Client: Which surface of the target does this nanobody cover?

Consultant: A patch of helix and neighbouring loops on FlgB, a flagellar basal body rod protein from Burkholderiaceae. All structures and outcomes here are computed, not measured.

Client: The target sequence is: MSIDLVSAIVSKALDGLFVRQTVTADNIANANSDGFTPARISFEDALRAAASPRHGDEPTRVSERVAGVTPTLDLAAMNRSEGVQLDQEIATASETSARYAMLTGMLDRTLQLQTLAIKGV

The starting nanobody, numbered sequentially rather than by an antibody scheme, is: QVQLVESGGGLVQPGGSLRLSCVASGFTFSSAIFLDMGWFRQAPGKEREGLSLINIDPSGTTSYSDSVKGRFTISRDNAKNTVYLQMNSLKPEDTAVYYCVALIVTRSSSSQYWGQGTQVTVSS

Predicted complex (target, then binder):
Amino acid sequence: MSIDLVSAIVSKALDGLFVRQTVTADNIANANSDGFTPARISFEDALRAAASPRHGDEPTRVSERVAGVTPTLDLAAMNRSEGVQLDQEIATASETSARYAMLTGMLDRTLQLQTLAIKGV
Amino acid sequence: QVQLVESGGGLVQPGGSLRLSCVASGFTFSSAIFLDMGWFRQAPGKEREGLSLINIDPSGTTSYSDSVKGRFTISRDNAKNTVYLQMNSLKPEDTAVYYCVALIVTRSSSSQYWGQGTQVTVSS
């Protein structure tokens, strides 16, 4: 897997995590609001499917497929919801923050390696 | 301020069709980094049920609940800030108040907006 493809996948994952983090914070802020429907964000399965190797794939086709991935609301999960469950929202916020930090660290290390290669005089 | 206004509800016979519209105002679709819109319904004495969602920006991806898949179609017209729900093969069980919903995510916040609801009645 090329560095460019890894960066594209990680960038899309960060987009999804950012949306989830923001939505989860809004769910927490509305924990006491009657009639509020907590939103649920889905992107990982679509990203995994887009990034999965297919027979005869060229790198540009995989990158294009990955670039098309966006976060979406998970309608089925929202229909199973019985309002804001604060312990679950807090756990989601913690997991999202941890994954975001891990992926930004991966990008930072990738950029440091690219900078070293460019400067390697 | 963001407002959602539904229209197109009414009385229809079983097997009939209706098209609901939801016009968004007070916000442009292009200023959000993520915007989903869709439709929920609530019959008297029942829990609110999500029917269909469409991602307005950026992808246009749609989803449907199993209860309406194949009968209902969600679509959008971004130039008019409008989302539609085409409801075909209507059944008495589809009788409910139908609500438009928008989830708008910006750089700093997420906000959930609901319309006032429009009544759909399916009876002979």

In trial 1, do D36→I and Q112→V reduce predicted binding?

Consultant: Yes, they reduce it. D36 in CDR1 and Q112 in CDR3 hydrogen-bond to the target backbone at L73 and T37, respectively. Their nonpolar replacements cannot, which may explain the loss, although I36 rests against target T72 and L73. The starting design remains the template, the best so far, on which each trial builds.

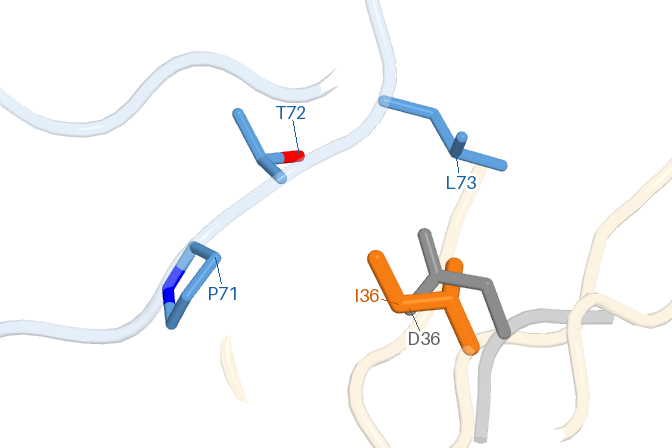
D36→I near target P71, T72 and L73, with the old side chain gray, the new one orange and target residues blue. Throughout, dashed lines are the polar contacts of just the one model drawn; only those that persist from model to model count as bonds in the text.

Client: In trial 2, is I33→V an improvement or a regression?

Consultant: Neither; predicted binding is on par, so the template stays. In CDR1, I33 lies against target F18, while the shorter valine only grazes target V19.

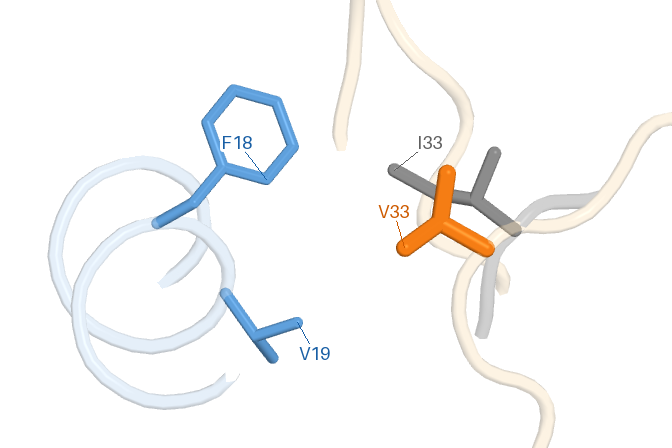
I33→V beside target F18 and V19.

Client: Does S110→A, in trial 3, weaken or strengthen the grip?

Consultant: It strengthens the predicted grip and joins the template. Both residues sit in CDR3 against target T22, V23 and D26, so the contacts alone do not explain the gain. Perhaps a methyl group is easier to bury against this helix than a hydroxyl.

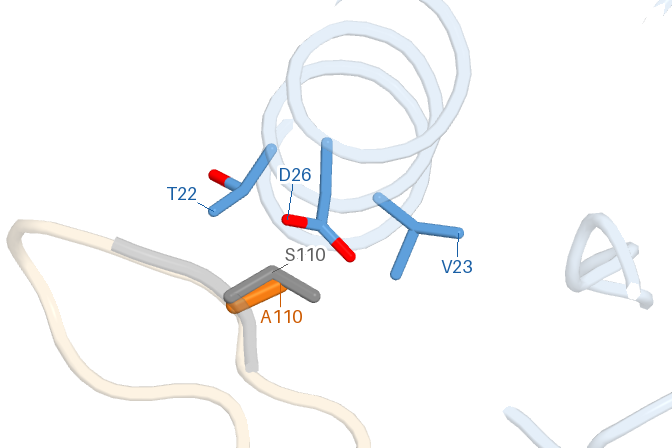
S110→A beside target T22, V23 and D26.

Client: Is L53→Y favourable in trial 4?

Consultant: It is predicted to be neutral and is not kept. Tyrosine covers target L73 and L75 from CDR2 just as leucine does, and its ring finds no new partner.

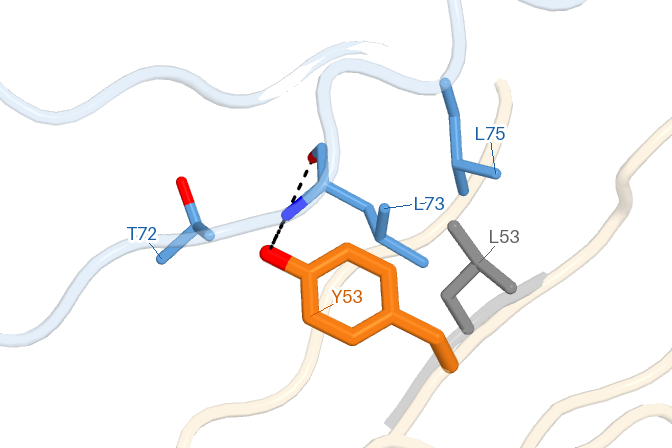
L53→Y near target T72, L73 and L75.

Client: Is trial 5, F34→L with S109→P, predicted to strengthen or weaken binding?

Consultant: To weaken it, so both are dropped. F34 in CDR1 nestles among target V19, I41, P71, T72 and L73, whereas leucine holds no lasting contact. Binder position 109 only brushes target T22 either way. Losing the ring is the likelier cause, though proline could also alter CDR3.

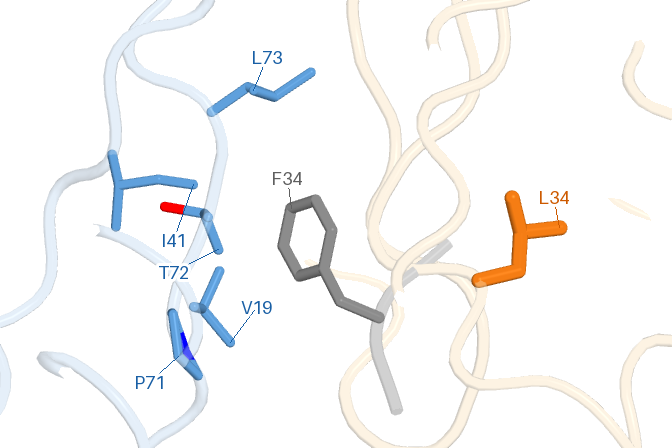
F34→L among target V19, I41, P71, T72 and L73.

Client: With A110→Y in trial 6, does the binder become less sticky?

Consultant: Yes, it is modelled as less sticky, so alanine stays. Tyrosine keeps target V23 and D26 but loses T22. Binder I33 also leaves target F18, and binder V105 leaves target T22, suggesting that the bulky ring pushes the loops off the helix.

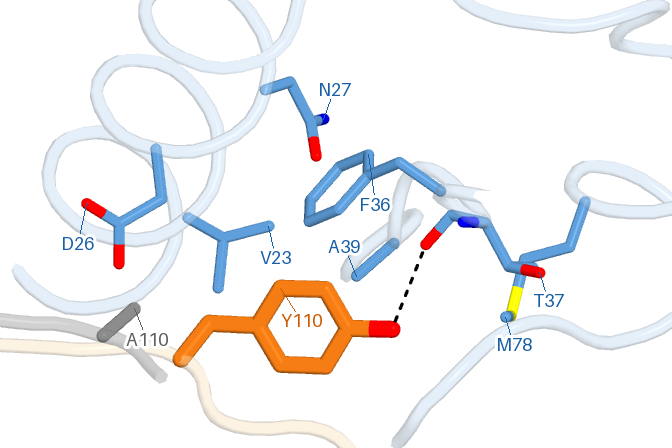
A110→Y near target V23, D26, N27, F36 and T37.

Client: In trial 7, do D36→M and Q112→T reduce binding?

Consultant: Yes, predicted binding falls, and neither is kept. Methionine adds target T72 to the L73 contact that D36 makes. Threonine, however, loses glutamine's contact with target F36 and its bond to the T37 backbone, probably for lack of reach. As in trial 1, binder R48 loses its bond to target G35, and the two substitutions cannot be judged separately.

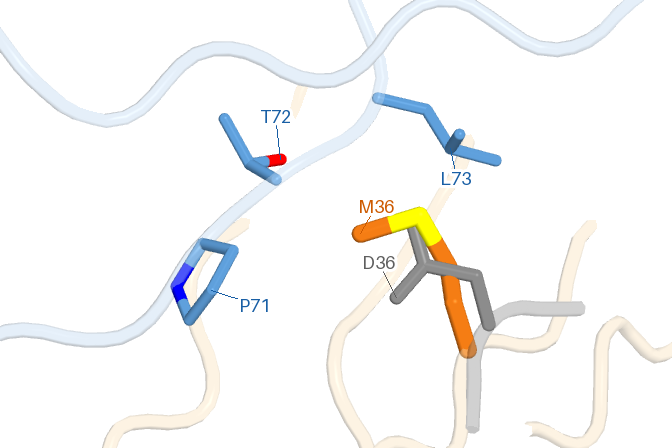
D36→M beside target P71, T72 and L73.

Client: Is trial 8, V105→L with R107→I, an improvement or a regression?

Consultant: A predicted regression, so the template stands. In CDR3, leucine keeps valine's contact with target T22 and adds V19, while isoleucine loses arginine's faint touch on target F18. Binder A110 also loses target V23. Crowding along the helix is plausible, but either substitution could be responsible.

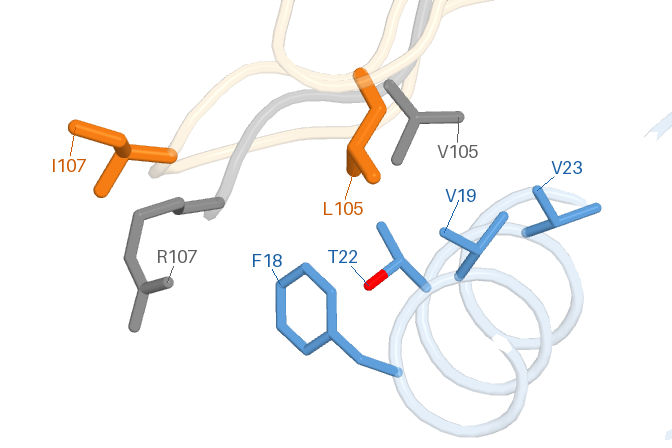
V105→L and R107→I near target F18, V19, T22 and V23.

Client: Does N55→S weaken or strengthen the grip in trial 9?

Consultant: Neither; the predicted grip is essentially unchanged, and asparagine stays. This CDR2 position trades a glancing contact with target P71 for one with T70. Binder D57 gains a hydrogen bond to that threonine as binder P58 loses contact with it, perhaps an even exchange.

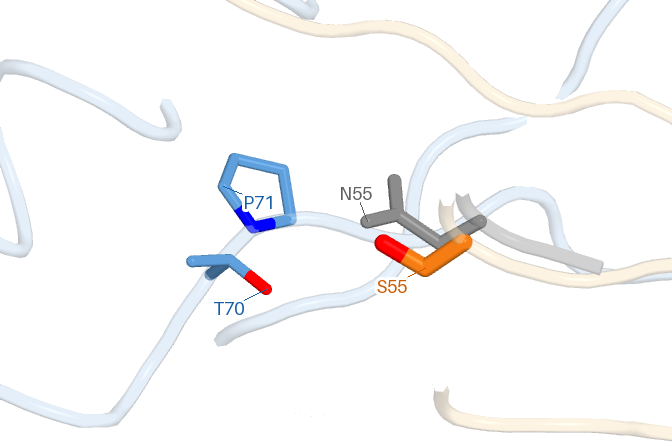
N55→S beside target T70 and P71.

Client: In trial 10, is F34→Y a favourable change?

Consultant: It is neutral in the prediction and is not adopted. Tyrosine retains target V19, I41 and P71, and exchanges packing against T72 and L73 for a hydrogen bond to the L73 backbone. Either aromatic ring seems to suit this hydrophobic patch.

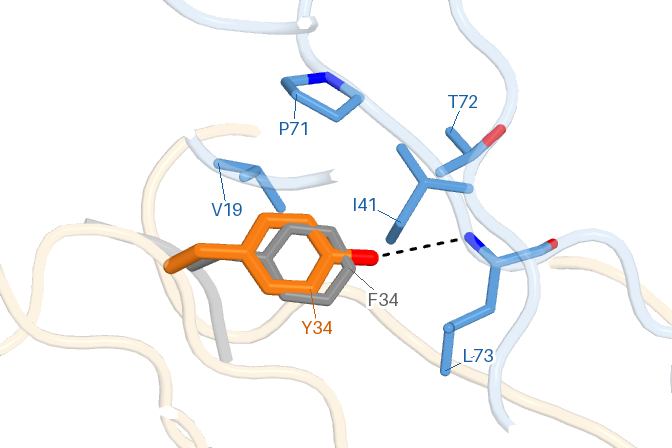
F34→Y among target V19, I41, P71, T72 and L73.

Client: Trial 11 repeats I33→V, now with A110 in the template. Is the binder less sticky?

Consultant: No, it is predicted to be about as sticky, and isoleucine stays. Valine gives up target F18 and finds no stable replacement, which suggests that this contact contributes little.

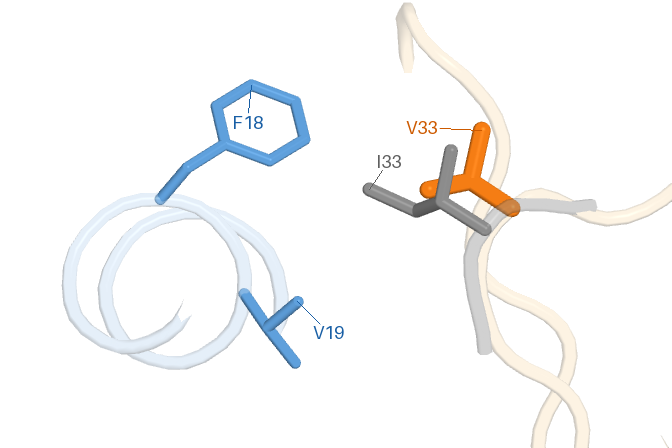
I33→V near target F18 and V19.

Client: Do I33→P and S111→G reduce binding in trial 12?

Consultant: No, predicted binding holds, and the template is unchanged. Proline loses target F18, while binder position 111 has no persistent contact as serine or glycine. Elsewhere, binder N55 gains a bond to the target P71 backbone and binder P58 leaves target T70.

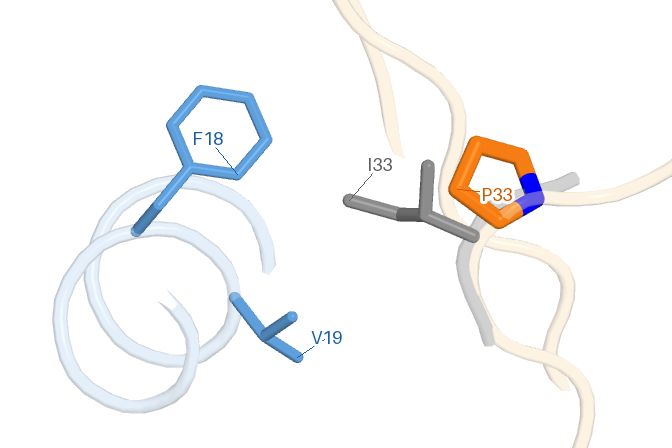
I33→P beside target F18 and V19.

Client: Is L103→F, in trial 13, an improvement or a regression?

Consultant: A predicted improvement, and it enters the template. Leucine at this CDR3 position reaches only target L73, whereas phenylalanine spans A39, L73 and M78. Binder framework residue W114 also settles against target T37. The larger ring probably fills hydrophobic space that leucine leaves open.

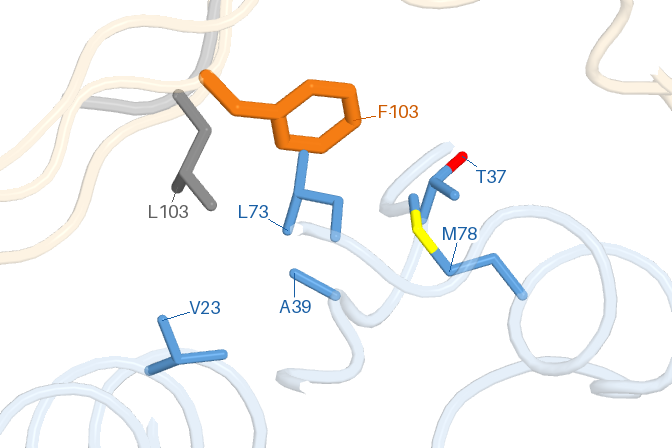
L103→F near target V23, T37, A39, L73 and M78.

Client: In trial 14, is I33→P alone predicted to strengthen or weaken binding?

Consultant: Neither; predicted binding stays about the same, so it is not kept. In this template I33 leans on target V19, and proline sheds that contact at no apparent cost.

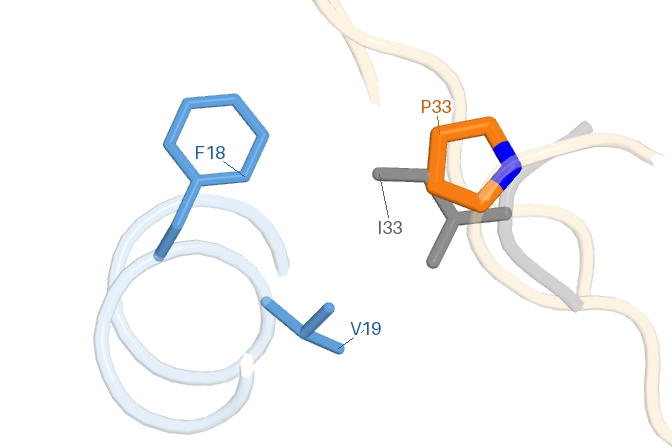
I33→P near target F18 and V19.

Client: With L53→M and I56→M in trial 15, does the binder become less sticky?

Consultant: No, it is predicted to become stickier, and both are kept. M53 lies against target L73 and L75 as leucine does, and binder F40 gains contact with L75. Binder position 56 has no stable target contact before or after. Flexible methionine may let the surfaces fit more closely, but neither substitution can be credited alone.

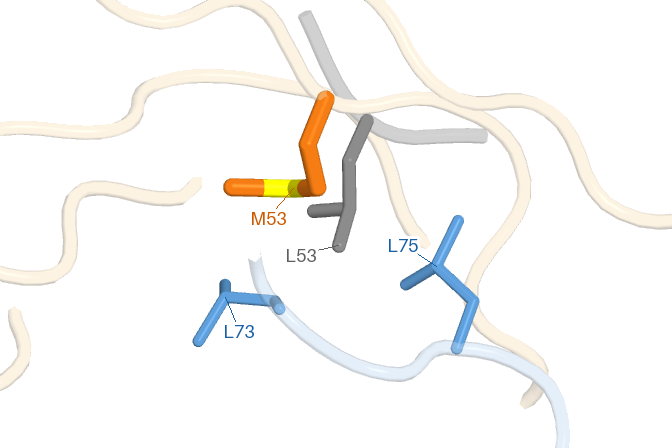
L53→M beside target L73 and L75.

Client: Which design is best overall?

Consultant: The one carrying S110→A, L103→F, L53→M and I56→M. Its predicted binding is far better than the starting design's, and its interface is modelled with confidence. Its sequence is: QVQLVESGGGLVQPGGSLRLSCVASGFTFSSAIFLDMGWFRQAPGKEREGLSMINMDPSGTTSYSDSVKGRFTISRDNAKNTVYLQMNSLKPEDTAVYYCVAFIVTRSSASQYWGQGTQVTVSS

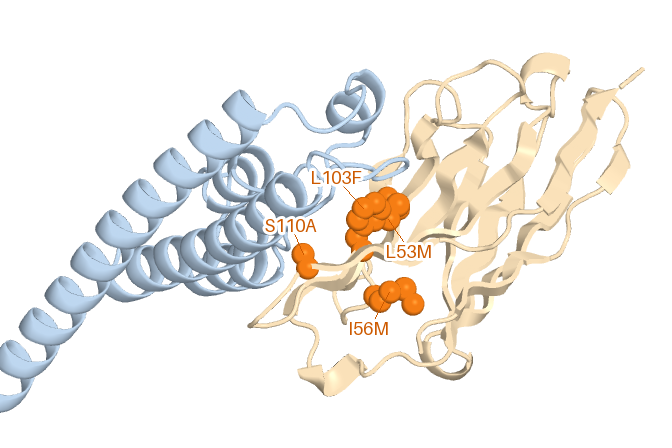
The final complex, with the target pale blue, the binder pale orange and side chains that differ from the start as orange spheres.

Client: What does this target want from a binder?

Consultant: The predictions favour hydrophobic cover around target L73. That means an aromatic ring at binder position 34 against target V19, I41 and P71, phenylalanine at 103 reaching target A39 and M78, and methionine at 53, alongside M56, over target L75. Against the helix at target T22, V23 and D26, they favour small, nonpolar alanine at 110.

They also favour keeping binder D36 and Q112, the latter bonded to the target T37 backbone. Binder R48, G50, S59 and T61 supply further hydrogen bonds, though no trial tests them. Binder position 33 tolerates valine or proline, and 55 tolerates serine.

The changes to avoid are a bulky ring at 110, replacing D36 and Q112 together with less polar residues, F34→L with S109→P, and V105→L with R107→I.